Nanobody substitutions against a plant luminal-binding protein

Target, luminal-binding protein 3-like from green plants, possibly a single domain: MVKEAEMFAEEDKKIKESINAKNRFENYVYNMKSTINDKDKLADKIESDDKEMMESALKEAMEWLDDNQKAEKEDFDEKLKELEQVCNPIIKKVYDKSGGARSPSESDDDDDNIHEL

Starting nanobody: QVQLVESGGGSVQAGGSLRLSCAASGKILLISTMGWFRQAPGKEREGVAALKLIRGTTYYADSVKGRFTVSLDNAKNTVYLQMNSLKPEDTALYYCAAMRPFRDGWEDPSPYAYWGQGTQVTVSA

Modelled complex:
């Protein structure tokens, strides 16, 4: 009785964790696609080779997701980290070169207050 | 894009040990799995061992389990294959290979996009 209830609760927990990890993965993919395709964000600021690499990784991530809707949490987390390792350094490079559209004070502004970071 | 350079091959008597190295350079953040393959004369290339870079999961062919160990030195971007208790049937050309993210099949050569030149391992009886 108690052992069986613990098994069902553990199974439910695994399913919830997998769904949450899937959502984090999807959110990253869609947010990154928006960022690199929006001219008001970074679309015109990414070097062409870097953009091709990000687009290829994002396309492959979506294809993987379509084939792996029921993957485990650990699979989604691993794939997200792999994708972040491709995309995050490129995004950082763009912000470093442009001084961050919102940098601090020299500017000035997203900010509205604070920024020495 | 990604370049792989193997080293450490050579000749050894049965029961001996060798350590192969595979140094990765270039756009190394494009790779998710590094694998070791071997090809003996007259045979197809076969998977020997592999390591997933993020999770650290290792895989081994049954014929080498307990004798070979794959490991990673992140600081040097280098994967090692420690080969112990070598047998004549381990004689082969050994290749390092790397797989892009979102691929599966650690033992199959086809998903591996990047390959080294190979390093010869010869084990005498």
């Amino acid at each position: 009785m108690v052992k069986e209830a613990e098994m069902f609760a553990e199974e439910d927990k695994k399913i919830k964790e997998s769904i949450n990890a899937k959502n984090r993965f999807e959110n990253y993919v869609y947010n990154m696609k928006s960022t690199i395709n929006d001219k008001d964000k970074l679309a015109d600021k990414i070097e062409s080779d870097d953009k091709e690499m990000m687009e290829s990784a994002l396309k492959e991530a979506m294809e993987w997701l379509d084939d792996n809707q029921k993957a485990e949490k650990e699979d989604f987390d691993e794939k997200l980290k792999e994708l972040e390792q491709v995309c995050n350094p490129i995004i950082k490079k763009v912000y470093d070169k442009s001084g961050g559209a919102r940098s601090p004070s020299e500017s000035d502004d997203d900010d509205d207050n604070i920024h020495e970071l | 894009q990604v370049q792989l350079v193997e080293s450490g091959g050579g000749s050894v008597q049965a029961g001996g040990s060798l350590r192969l190295s595979c140094a990765a350079s270039g756009k190394i953040l494009l790779i998710s799995t590094m694998g070791w393959f071997r090809q003996a004369p007259g045979k197809e290339r076969e998977g020997v061992a592999a390591l997933k870079l993020i999770r650290g999961t290792t895989y081994y062919a049954d014929s080498v389990k307990g004798r070979f160990t794959v490991s990673l030195d992140n600081a040097k971007n280098t994967v090692y294959l420690q080969m112990n208790s070598l047998k004549p049937e381990d004689t082969a050309l050994y290749y390092c290979a790397a797989m892009r993210p979102f691929r599966d099949g650690w033992e199959d050569p086809s998903p591996y996009a990047y390959w080294g030149q190979g390093t010869q391992v010869t084990v005498s009886a």

The site lies on the target's helices, where acidic residues such as Glu60, Glu78 and Glu82 sit among nonpolar ones such as Phe25, Met53, Trp64 and Val86. All three nanobody binding loops, CDR1, CDR2 and CDR3, reach it. Nothing here was measured: every structure and every effect on binding is a model's prediction.

Numbering runs sequentially along each chain, not by an antibody scheme. Each step substitutes nanobody residues in the working design, the best so far, and is compared with it.

What does Arg100→Gly do in CDR3, where the arginine hydrogen-bonds to target Ser56 and forms a salt bridge with Glu60? The calculation disfavors it. Glycine makes no steady contact, and the nanobody's Lys27 also loses touch with target Met53. Losing the polar links, perhaps along with some loop stiffness, likely explains the cost.

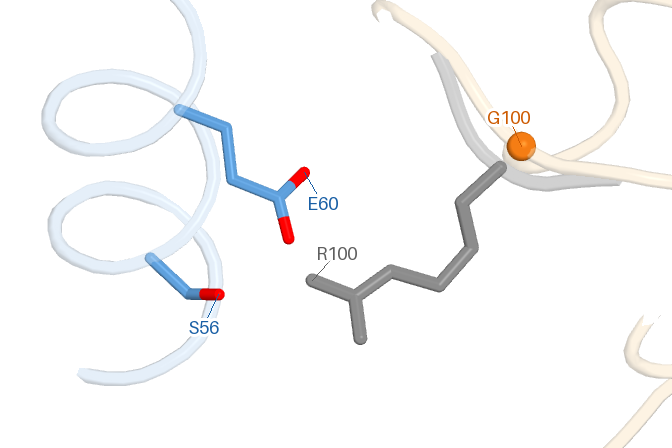
Arg100→Gly near target Ser56 and Glu60, with the old side chain gray, the new residue orange and target residues blue. Dashes in these pictures mark polar contacts in a single prediction; the description keeps to bonds found in a majority of the models.

How does Leu29→Ala + Thr33→Arg + Lys52→Asp fare? In CDR1, Leu29 rests against target Gln85 and Thr33 has no steady contact; in CDR2, Lys52 pairs with target Glu78. The variant comes out far behind in the prediction, with no reliable placement on the target. Aspartate facing Glu78 could turn attraction into repulsion, but the three effects cannot be separated.

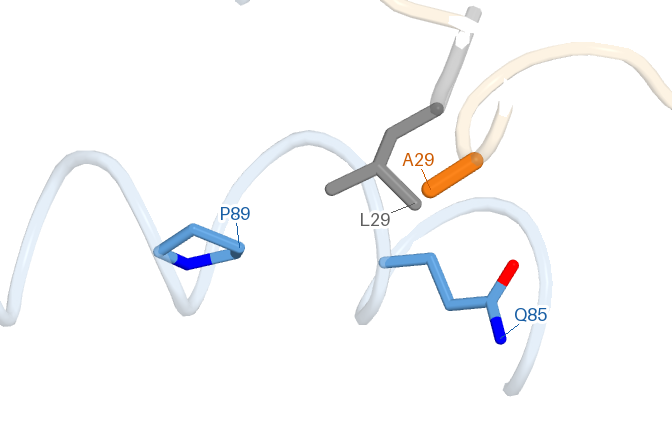
Leu29→Ala, overlaid on the earlier design's pose, with target Gln85 and Pro89.

What follows from Ile54→Phe, at a CDR2 position lying against target Glu78 and Lys81? It is expected to hurt badly, and the model finds no convincing complex. Isoleucine can nestle against the carbon stems of these charged residues, where a broad, rigid ring may fit poorly.

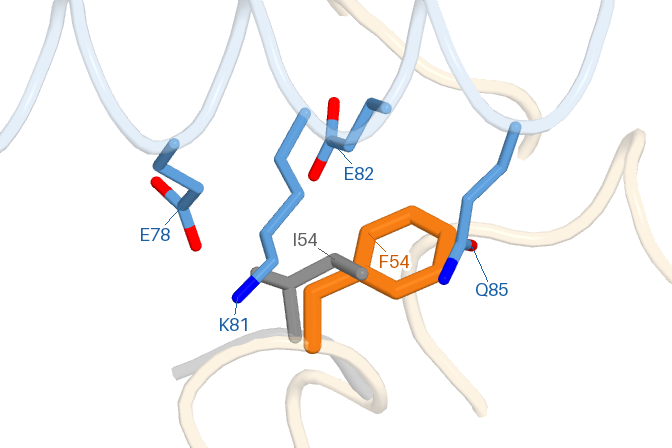
Ile54→Phe, overlaid on the earlier design's pose, with target Glu78, Lys81, Glu82 and Gln85.

What about Phe102→Trp in CDR3? The phenylalanine sits among target Phe25, Glu60, Ala61, Trp64, Lys79 and Leu83, a largely nonpolar pocket. The variant scores far below the working design, and its position on the target becomes uncertain. The pocket may be too snug for tryptophan's double ring.

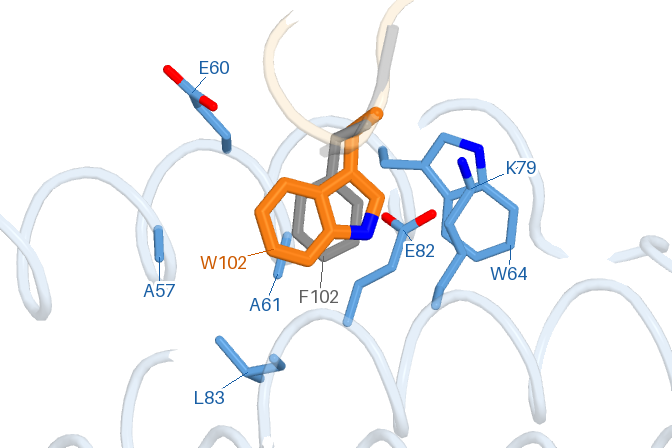
Phe102→Trp with target Glu60, Ala61, Trp64, Lys79 and Leu83.

How does the design respond to Ser32→Lys + Arg100→Tyr + Asp104→Leu? Ser32 in CDR1 touches target Glu82, Arg100 links to target Ser56 and Glu60, and Asp104 in CDR3 has no steady partner. The calculation strongly disfavors the set and yields no dependable pose. Tyrosine cannot keep the salt bridge, and lysine may crowd position 32, though neither is tested alone.

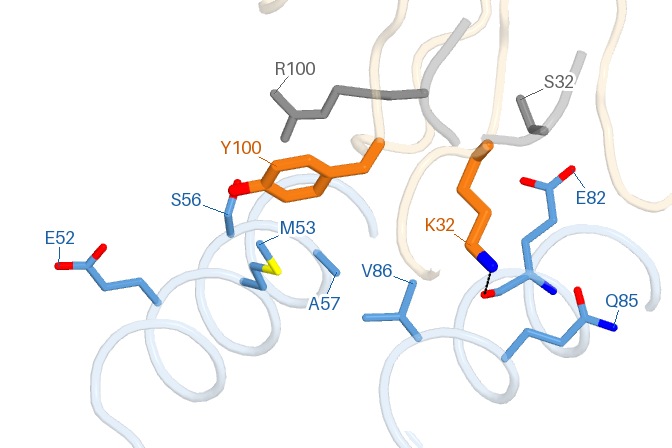
Arg100→Tyr and Ser32→Lys with target Met53, Ser56, Glu82 and Val86.

What happens with Ser32→Ala by itself, at that same contact with target Glu82? It comes out ahead in the prediction and enters the working design. Alanine still touches Glu82, so the contacts alone do not explain the gain. Possibly a methyl group suits this close approach better than a hydroxyl that must shed water.

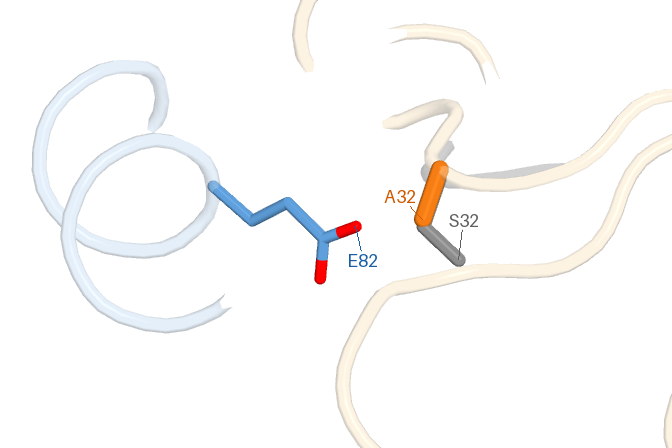
Ser32→Ala beside target Glu82.

Where does Ala32→Val + Ile54→Leu + Pro101→Lys lead? Ala32 and CDR3's Pro101 both meet target Glu82, while Ile54 lies against target Glu78 and Lys81. The combination is expected to hurt greatly, and no trustworthy complex emerges. Added bulk near Glu82, a reshaped side chain at 54 or the loss of proline's rigidity could each contribute.

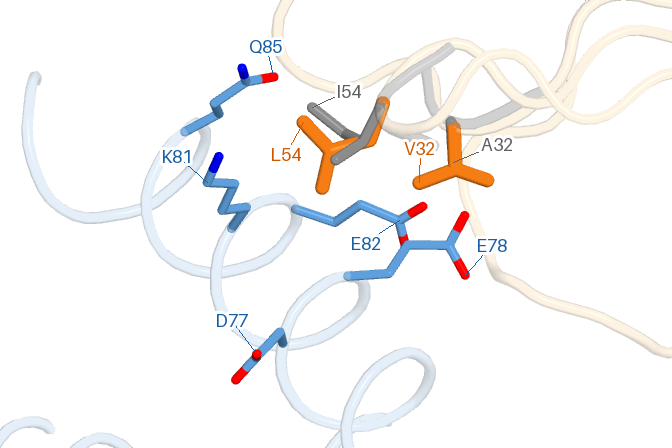
Ile54→Leu and Ala32→Val, overlaid on the earlier design's pose, with target Glu78, Lys81, Glu82 and Gln85.

What is the effect of Lys52→Arg? The lysine touches target Glu78 and forms a salt bridge with it, close to the like charge of target Lys79. The calculation favors the substitution, and it is carried forward. Arginine keeps both the bridge and the positive neighbor. Its flat, spread-out charged group may pair better with the glutamate, although no new contact appears.

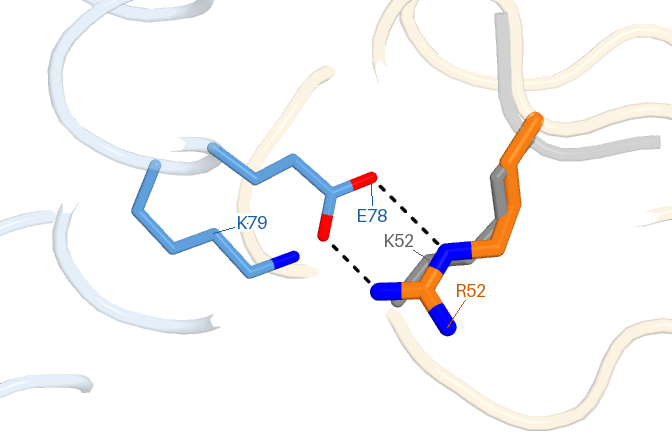
Lys52→Arg with target Glu78 and Lys79.

What comes of Ile28→Trp + Ala32→Lys + Ile54→Lys? Ile28 in CDR1 has no steady contact, Ala32 meets target Glu82, and Ile54 meets target Glu78 and Lys81. This variant scores far below the working design, and the model cannot place it reliably. Lysines might seem suited to nearby glutamates, but they need room, and one would neighbor target Lys81. The tryptophan could also be responsible.

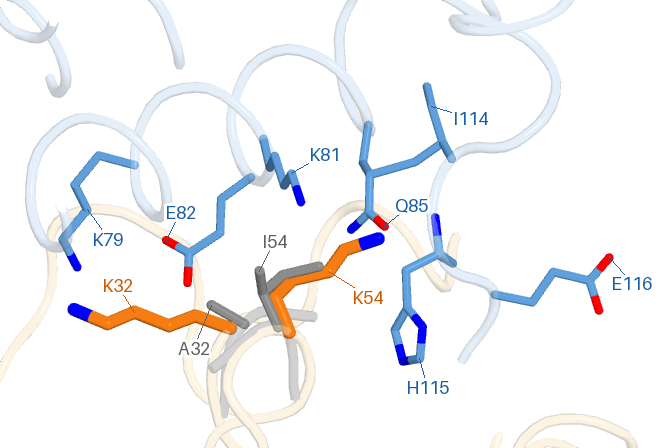
Ile54→Lys and Ala32→Lys, overlaid on the earlier design's pose, with target Lys79, Lys81, Glu82 and Gln85.

How does Ile28→Thr + Leu29→Asn + Glu107→Ser compare? Of these, only Leu29 has a steady contact, with target Gln85; Glu107 lies in CDR3. The set is expected to help, and all three join the working design. Asn29 hydrogen-bonds to the backbone of target Gln85 and Val86, and the nanobody's Ile54 now also reaches target Glu82. Thr28 and Ser107 make no steady contact. The new hydrogen bonds are a plausible cause, but so is removing a negative charge from a nanobody facing an acidic site.

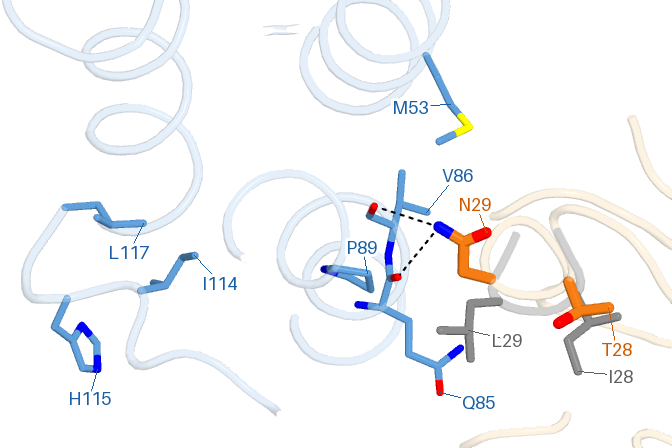
Leu29→Asn and Ile28→Thr with target Met53, Gln85, Val86 and Pro89.

What does Ala32→Ile do where alanine meets target Glu82? It comes out behind in the prediction. Isoleucine keeps that contact, and the backbones of nanobody Ile31 and Phe102 gain hydrogen bonds to target Gln85 and Glu82, respectively. However, the nanobody's Pro101 leaves Glu82. The larger side chain seems to shift its neighbors, and extra contacts do not ensure a better prediction.

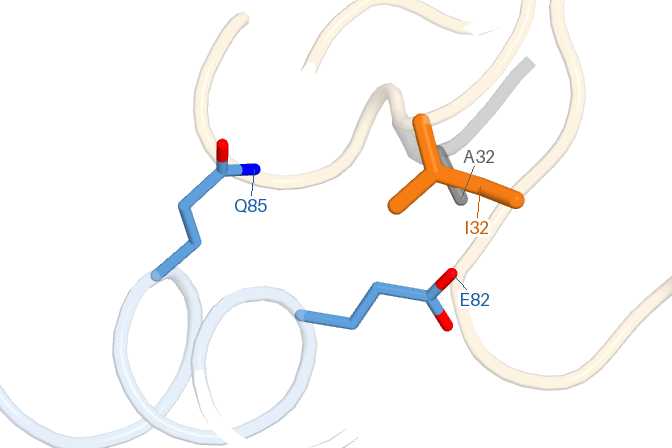
Ala32→Ile with target Glu82 and Gln85.

What is the result of Asn29→Phe + Arg52→Asn + Ile54→Val? Asn29 bonds to the target backbone at Gln85 and Val86, Arg52 pairs with target Glu78, and Ile54 touches target Glu78, Lys81 and Glu82. The calculation disfavors this heavily and settles on no reliable arrangement. Phenylalanine cannot make those hydrogen bonds, asparagine has no charge and valine has less reach, so the damage may be shared.

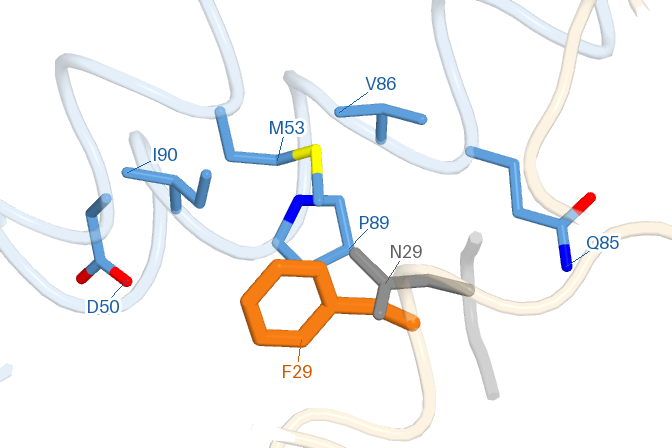
Asn29→Phe with target Met53, Gln85, Val86 and Pro89.

How does Phe102→Trp behave in the present working design, where phenylalanine occupies the same pocket by target Phe25, Trp64 and Leu83? Again it scores far below. This time tryptophan is modelled against the same target residues, but nanobody Leu30 loses target Val86 and nanobody Ala32 loses target Glu82. The bigger ring may enter only by pushing CDR1 away.

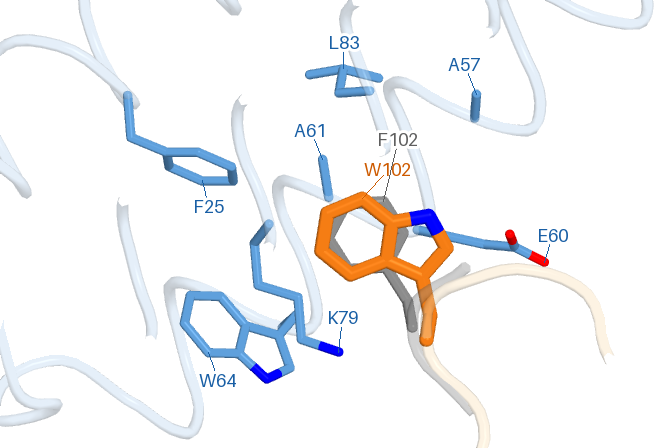
Phe102→Trp with target Phe25, Ala61, Trp64, Lys79 and Leu83.

And what of Phe102→Asp, in that same pocket? It is expected to hurt severely, leaving no credible pose. Aspartate would underfill the space and bring a negative charge among nonpolar residues and near target Glu60. Together with tryptophan, this suggests that both size and nonpolar character matter here.

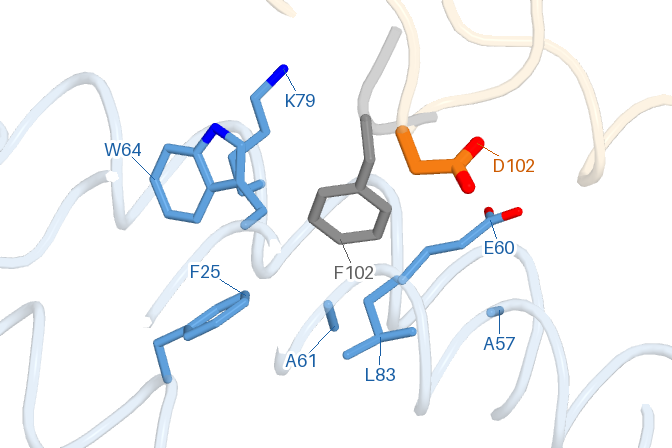
Phe102→Asp, overlaid on the earlier design's pose, with target Phe25, Glu60, Trp64 and Leu83.

What does Arg103→Phe change, given this CDR3 arginine's salt bridge with target Glu60? It comes out about level in the prediction, and the working design keeps arginine. The ring rests against Glu60 instead. That packing may offset the lost charge pair, or the bridge may contribute little.

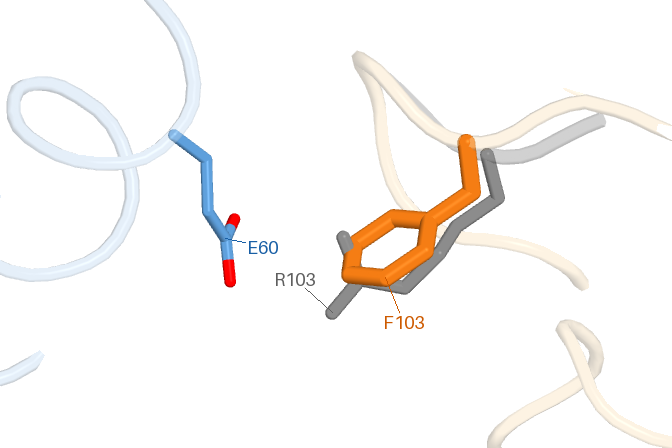
Arg103→Phe beside target Glu60.

The best design overall carries Ile28→Thr + Leu29→Asn + Ser32→Ala + Lys52→Arg + Glu107→Ser. It comes out far ahead of the start in the prediction, with a confidently modelled interface.

Final nanobody: QVQLVESGGGSVQAGGSLRLSCAASGKTNLIATMGWFRQAPGKEREGVAALRLIRGTTYYADSVKGRFTVSLDNAKNTVYLQMNSLKPEDTALYYCAAMRPFRDGWSDPSPYAYWGQGTQVTVSA

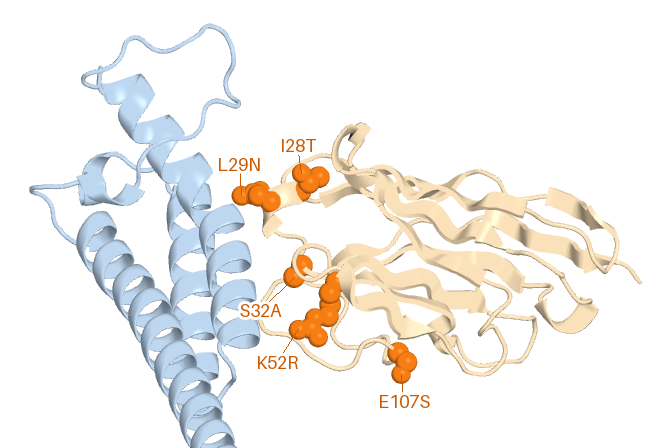
The final complex, with the target pale blue, the nanobody pale orange and side chains that differ from the start as orange spheres.

So what does this target want from a binder? The predictions favor phenylalanine at nanobody position 102, in the pocket lined by target Phe25, Ala61, Trp64 and Leu83. Beside target Glu82 they favor a small nonpolar residue at 32, with alanine ahead of both serine and isoleucine. At 54 they favor keeping isoleucine against target Glu78, Lys81 and Glu82, although only phenylalanine is tried there alone. At 29, asparagine that bonds to the target backbone is part of a favored set.

Positive side chains meet the acidic surface in the final model: nanobody Arg52 pairs with target Glu78, Arg55 with Asp75 and Glu78, Lys27 with Asp50, and Arg103 with Glu60, where phenylalanine does about as well. Arginine is favored over glycine at 100, though it shows no steady contact in the final complex. Nanobody Leu30, against target Met53 and Val86, and Pro101, against Glu82, add packing, but they, Lys27 and Arg55 are never varied alone.

The predictions argue against bulk at 32, phenylalanine at 54, and tryptophan or aspartate at 102. They favor close-fitting side chains at the packed positions, with positive charge where it can reach the target's acidic residues without crowding.